Editing a minibinder against a Methylophilus response regulator domain

The target was a response regulatory domain-containing protein from Methylophilus. The site lay mostly on its helices, where a hydrophobic patch was bordered by acidic side chains. All structures and outcomes here came from computation, and none was measured.

Target sequence: MNILIVEDDLDTREILSELLELQGHAIVTASEAHHALDILRQPSAIDLLITDVSLPGMSGIELAKISKTIQPAIGIMVCSGYGEQHCEALPFSVEWSQKPLEMDAFMAAIERFSGTRQ

Starting binder sequence: SLFARFVYAMSNIVRAYRRGEITAEEALRRFRNLLIEMKRRGLTKREILAVIRTFKYEIRQAAKSDPSIDPRDTRLMLRTGNELERIVAASN

Predicted structure:
Amino acid sequence: MNILIVEDDLDTREILSELLELQGHAIVTASEAHHALDILRQPSAIDLLITDVSLPGMSGIELAKISKTIQPAIGIMVCSGYGEQHCEALPFSVEWSQKPLEMDAFMAAIERFSGTRQ
Amino acid sequence: SLFARFVYAMSNIVRAYRRGEITAEEALRRFRNLLIEMKRRGLTKREILAVIRTFKYEIRQAAKSDPSIDPRDTRLMLRTGNELERIVAASN
């Protein structure tokens, strides 16, 4: 899959990229939502957006909504921390991941997403 | 994949520590044995280093989010993880 990871924490961004590359995915990263949107506006299809709820300047939920507008087929995974529960009903499916990330559960969720889209 | 199963095994060790089922010392003993098994099973240096870095990541994240974790355990586990990373990076 072509995966866009939006994460402002360098440690998290680097480890997620490494693990998913080792799983055979093509990874692009952004540290904030504006850069992610610039990437999404390029011709290359992104199969999955992985975003943190808390981003500088824009929530990951708002980023997900805009991303669906730009690339309607894009899958959405949102990583939320303690107390960052999102109650808003969304017009599209979202895969939720609880922080702190347990990497085995995270990788299993990616595999389920990959299998569903195939 | 075999790599994913070793990531699962590593995360299980961290979970057992966080649940209070094992000590930090026992977690590290199990982690060292996991790395030995990874090498025996023919996982690449890159894959073994990725598991060590992921172990350190999970320990750092747990320490940030769980105030019940003893900071001495965090220091021990991260120091040991750094040492293991150096050893594997220098090996054939």
């Amino acid at each position: 899959m072509n995966i866009l990871i939006v994460e402002d924490d360098l440690d998290t961004r680097e480890i997620l990229s490494e693990l998913l590359e080792l799983q055979g995915h093509a990874i692009v990263t952004a540290s904030e939502a504006h850069h992610a949107l610039d990437i999404l506006r390029q011709p290359s299809a992104i199969d999955l957006l992985i975003t943190d709820v808390s981003l500088p300047g824009m929530s990951g939920i708002e980023l997900a909504k805009i991303s669906k507008t730009i690339q309607p087929a894009i899958g959405i995974m949102v990583c939320s921390g303690y107390g960052e529960q999102h109650c808003e009903a969304l017009p599209f499916s979202v895969e939720w991941s609880q922080k702190p990330l347990e990497m085995d559960a995270f990788m299993a969720a990616i595999e389920r997403f990959s299998g569903t889209r195939q | 994949s075999l790599f994913a199963r070793f990531v699962y095994a590593m995360s299980n060790i961290v979970r057992a520590y966080r649940r209070g089922e094992i000590t930090a010392e026992e977690a590290l003993r199990r982690f060292r044995n996991l790395l030995i098994e990874m090498k025996r099973r023919g996982l690449t240096k890159r894959e073994i280093l990725a598991v060590i870095r992921t172990f350190k990541y999970e320990i750092r994240q747990a320490a940030k989010s769980d105030p019940s974790i003893d900071p001495r355990d965090t220091r021990l586990m991260l120091r040991t993880g750094n040492e293991l990373e150096r050893i594997v990076a220098a090996s054939n």

The 92-residue binder met the site with helices 1 and 3. Its F3, V7, T54 and Y57 lay against a patch formed by target I15, L19, L22, M103 and M107. Around that patch, binder R15 formed salt bridges with target E102 and D104, R46 with E18 and E21, and R60 with D11. Each round edited the best design so far and was compared with it.

Round 1. The edit V7N, in helix 1, was predicted to weaken binding greatly. The valine had packed against target M103 and M107, and with asparagine the binder could not be placed reliably. A polar amide probably paid to shed its water between these methionines and found no good hydrogen-bond partner in return. The starting design stayed the best so far.

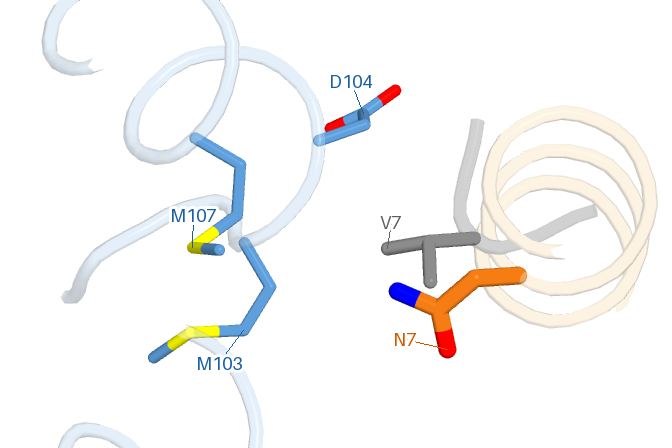
V7N near target M103, D104 and M107, with the old side chain in gray, the new one in orange and target residues in blue. In every panel, a dashed line is a polar contact in that particular model; the description keeps to bonds found in a majority of the models.

Round 2. R46V, in helix 3, was computed to be unfavorable. The arginine had formed salt bridges with target E18 and E21 while resting on L22. Valine only grazed L22, and although binder A50 settled against E18, this apparently did not make up for the lost charge and reach. The edit was dropped.

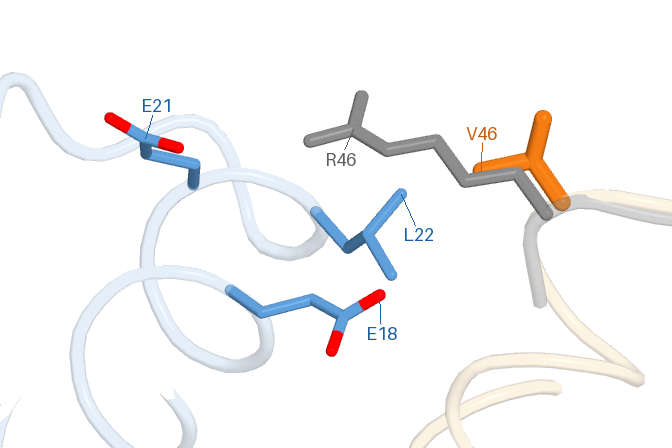
R46V beside target E18, E21 and L22.

Round 3. For S11Y, in helix 1, the prediction was much weaker binding. The serine had sat against target D104, whereas tyrosine lay on M103. Binder S1 gained a hydrogen bond to target Q23, but binder F3, V7 and R15 lost their packing on M107, M103 and E102, respectively. The bulky ring probably shifted the helix, and serine was retained.

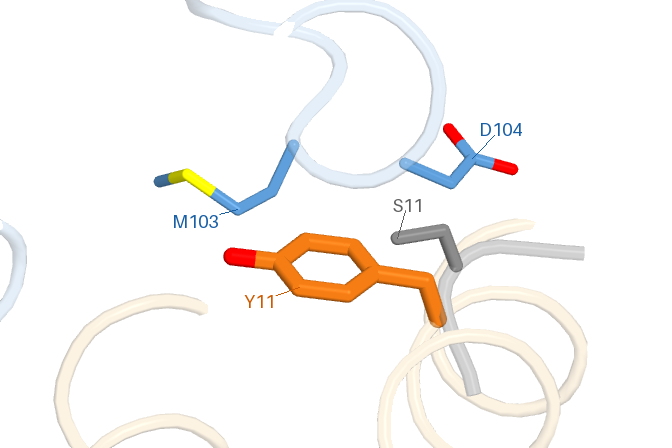
S11Y with target M103 and D104.

Round 4. R46Y was predicted to weaken binding. Like valine, tyrosine gave up the salt bridges and made only glancing contact with target L22. Binder A50 again met target E18, while binder R15 stopped packing on E102. Since small and large neutral replacements both fell short, arginine's charge and flexible stem seemed to matter, and it stayed.

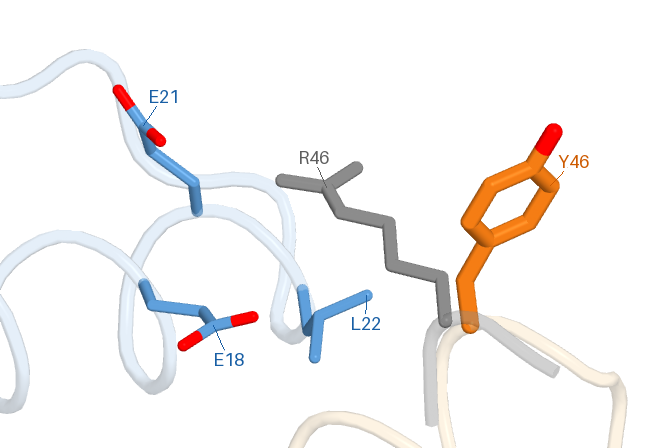
R46Y beside target E18, E21 and L22.

Round 5. R60N, in helix 3, left predicted binding about the same. The salt bridge to target D11 vanished, and asparagine found no lasting partner. Elsewhere, binder S1 hydrogen-bonded to target Q23, binder S11 to the backbone of D104, and binder R18 paired with E102, while binder F3 and R15 lost some packing. These shifts may have balanced out, or the bridge may have contributed little. The starting design was kept.

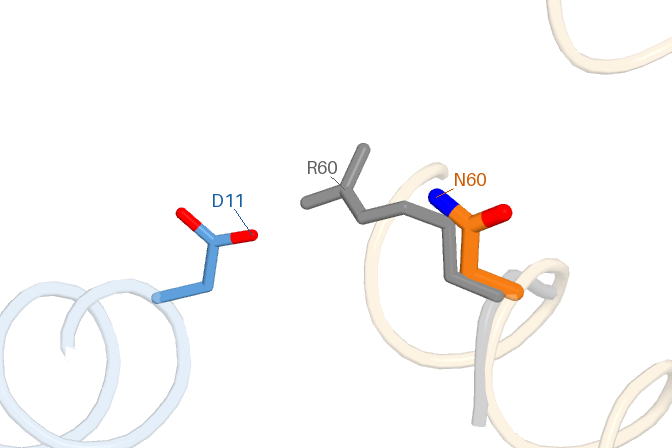
R60N near target D11.

Round 6. The helix 3 edit A50Y was computed to be strongly unfavorable. Alanine had just brushed target E18 and L22, and with tyrosine no dependable binding arrangement emerged. The light contact probably reflected a narrow gap between helices, too tight for an aromatic ring. The edit was discarded.

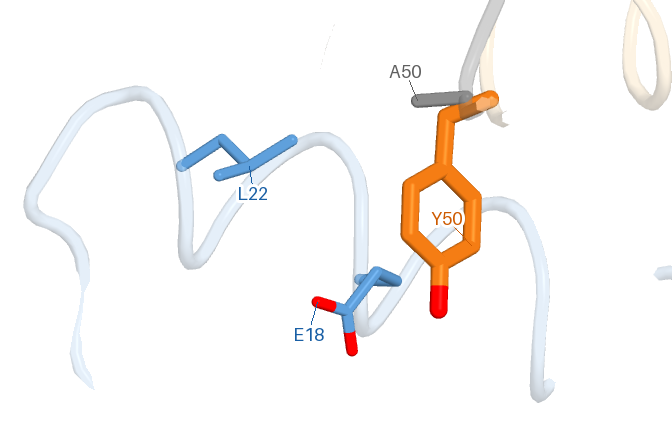
A50Y facing target E18 and L22.

Round 7. T54L, also in helix 3, was predicted to strengthen binding. Threonine had packed only on target M103, but leucine reached I15 and L19 as well. Binder V7 moved from target M103 to D104, binder R15 lost its packing on E102, and binder E58 lost a hydrogen bond to the M103 backbone. Fuller coverage of the hydrophobic patch by a longer, nonpolar side chain likely outweighed those losses. This became the best design so far.

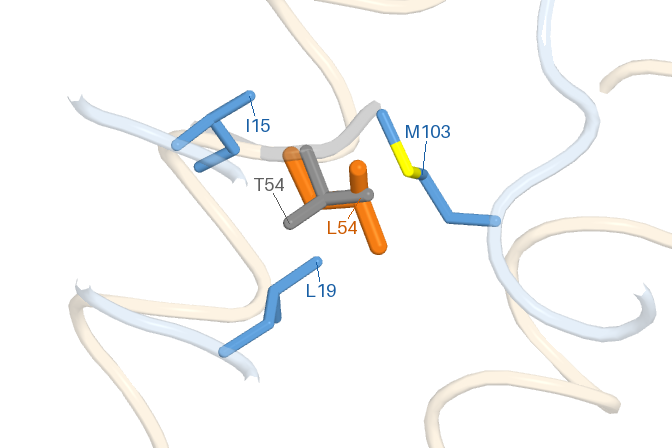
T54L among target I15, L19 and M103.

Round 8. Together, A4L in helix 1 and R53H in helix 3 were computed to be favorable. Alanine had scarcely reached target M107, whereas leucine packed on Q23, M107 and E111. Arginine had only skimmed target I15 and E18, whereas histidine lay against E18 and hydrogen-bonded to it. Binder A50 also packed on E18, while binder R46 lost its salt bridge there and binder F3 and V7 left M107. Both new side chains appeared to fit more closely, but neither could be credited alone. Both edits were carried forward.

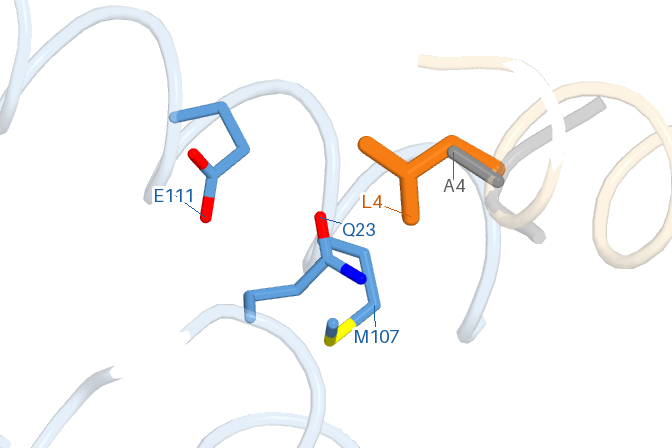
A4L with target Q23, M107 and E111.

Round 9. With E58L, in helix 3, binding was predicted to strengthen. By now the glutamate was only loosely touching target M103. Leucine made no steady contact with the target, and binder L54 lost its packing on L19, so the contacts did not explain the gain. Removing a negative charge near an acidic surface may have helped, as may leucine's preference for helices. The edit joined the best design so far.

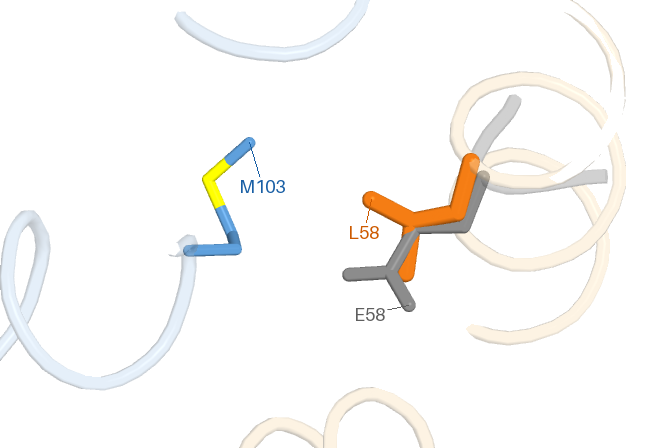
E58L near target M103.

Round 10. Combining M10V in helix 1 with H53R produced little change in predicted binding. Neither side chain at position 10 held a contact with the target. At 53, arginine replaced histidine's hydrogen bond and packing on target E18 with a salt bridge, and binder L54 regained target L19. Either polar partner seemed acceptable to E18, though the two edits could have offset each other. Neither was adopted.

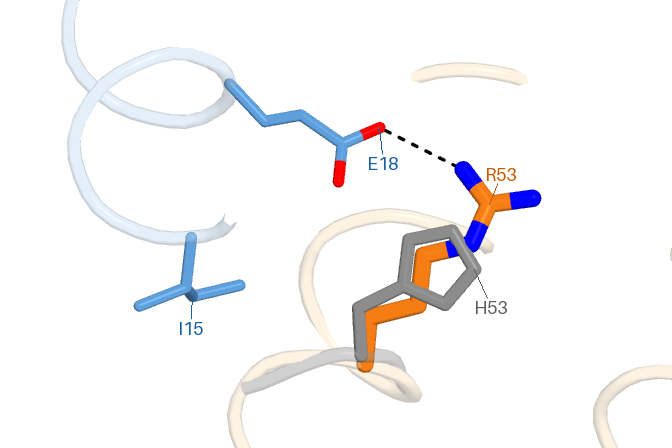
H53R with target I15 and E18.

Round 11. L54R and K64Y, both in helix 3, were together predicted to weaken binding sharply. Leucine had packed on target I15 and M103, and lysine had formed a salt bridge with target D9. The variant could not be positioned with confidence. Burying a charge in the hydrophobic patch was a plausible cause, but the loss of the lysine could not be separated from it. Both edits were discarded.

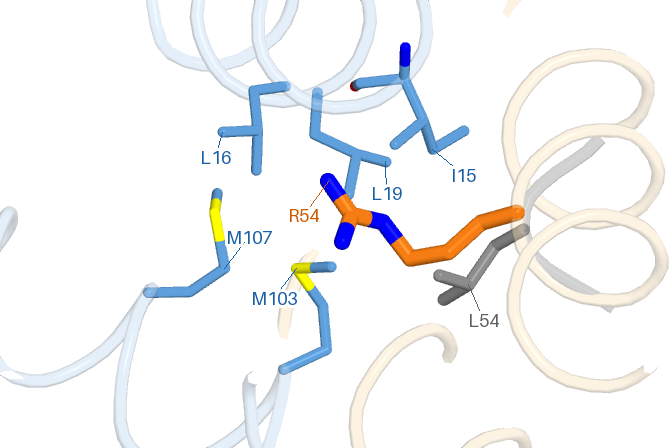
L54R, with the variant laid onto the earlier design's pose, among target I15, L16, L19, M103 and M107.

Round 12. Y57F, in helix 3, was computed to be roughly neutral. Phenylalanine kept tyrosine's packing on target D11, T12, I15 and M103 and lost only the hydrogen bond to T12. This suggested that the ring did the useful work and the hydroxyl added little. The best design so far kept its tyrosine.

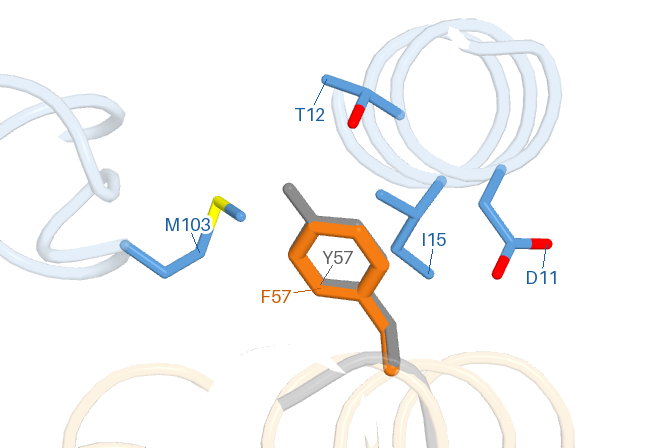
Y57F against target D11, T12, I15 and M103.

Round 13. Weaker binding was predicted for R60D. Where arginine had paired with target D11, aspartate brought a like charge close to it. Binder Y57 also lost its packing on target M103, and binder K64 its salt bridge to D9. Because neutral asparagine had been tolerated here in the starting design, repulsion was a likelier cause than the missing arginine. The edit was dropped.

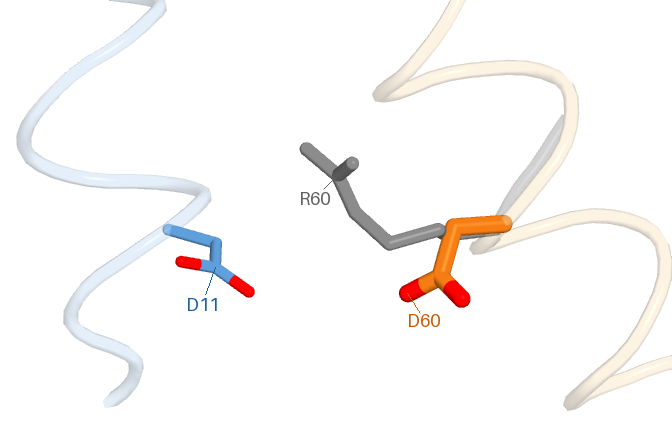
R60D near target D11.

Round 14. L43H, in a binder loop, made no appreciable difference to predicted binding. Neither leucine nor histidine kept in contact with the target, so the change in polarity probably had little to act on. Leucine was retained.

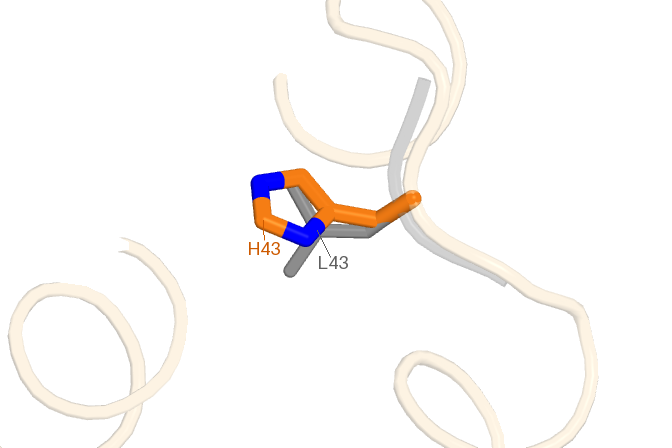
L43H, with no target residue close enough to be drawn.

Round 15. The pair L4W in helix 1 and E47V in helix 3 was computed to be unfavorable. Leucine had packed on target Q23 and M107, while tryptophan lay on M107 and A108. Binder F3 moved against Q23, and binder S1 lost its hydrogen bond to it. At 47, glutamate had rested on target L22, which the shorter valine hardly reached. Excess bulk at 4, lost reach at 47 or both could have been responsible, and neither edit was kept.

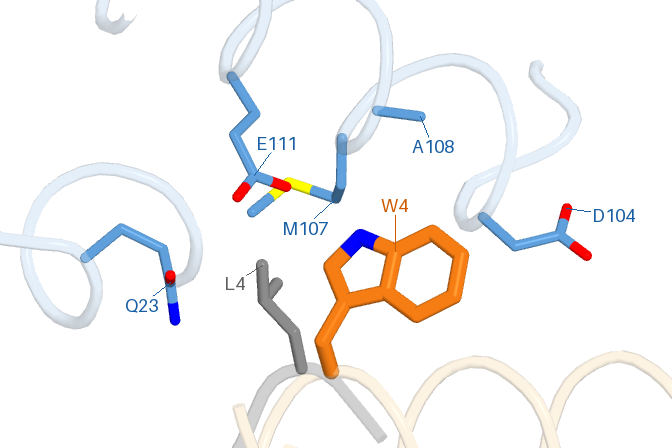
L4W with target Q23, D104, M107, A108 and E111.

Round 16. A50S was predicted to weaken binding. Serine preserved alanine's packing on target E18 and added a hydrogen bond to it, while binder S1 lost its bond to target Q23. The new bond may not have repaid the cost of burying a hydroxyl, and serine also supports helices less well. Taken with A50Y, this suggested a position suited to a small, nonpolar residue. Alanine stayed.

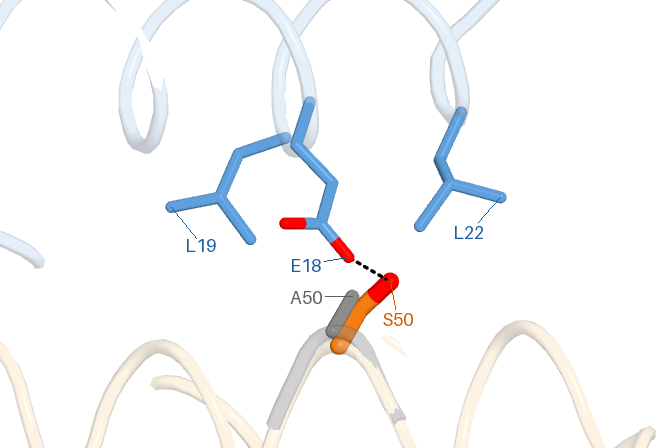
A50S facing target E18, L19 and L22.

The best design overall was the one reached in round 9, carrying A4L, R53H, T54L and E58L. It was predicted to bind much more strongly than the starting design, with a confidently modelled interface.

Final binder sequence: SLFLRFVYAMSNIVRAYRRGEITAEEALRRFRNLLIEMKRRGLTKREILAVIHLFKYLIRQAAKSDPSIDPRDTRLMLRTGNELERIVAASN

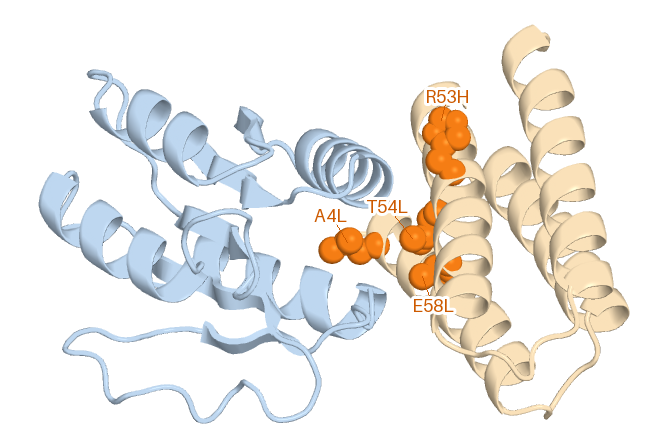
The whole final complex, with the target in pale blue, the binder in pale orange and side chains that differ from the start as orange spheres.

For this target, the predictions favored nonpolar side chains sized to fit the hydrophobic patch. The clearest case was leucine at binder position 54, against target I15 and M103, with an aromatic ring at 57 nearby. Binder F3 covered target L19 and L22, and leucine at 4, introduced alongside histidine at 53, covered Q23 and M107. Valine was preferred to asparagine at 7, and the close approaches called for small residues, serine at 11 and alanine at 50.

At the acidic border, the predictions favored positive or neutral partners. Binder R15 paired with target E102 and D104, R60 with D11 and K64 with D9, although neutral asparagine was tolerated at 60. Histidine or arginine at 53 could engage target E18. Arginine was preferred at 46, though in the final model it only packed on target L22. The predictions argued against acidic residues at 58 and 60, bulky rings at 11 and 50, polar groups at 7 and 50 and, less certainly, a buried charge at 54.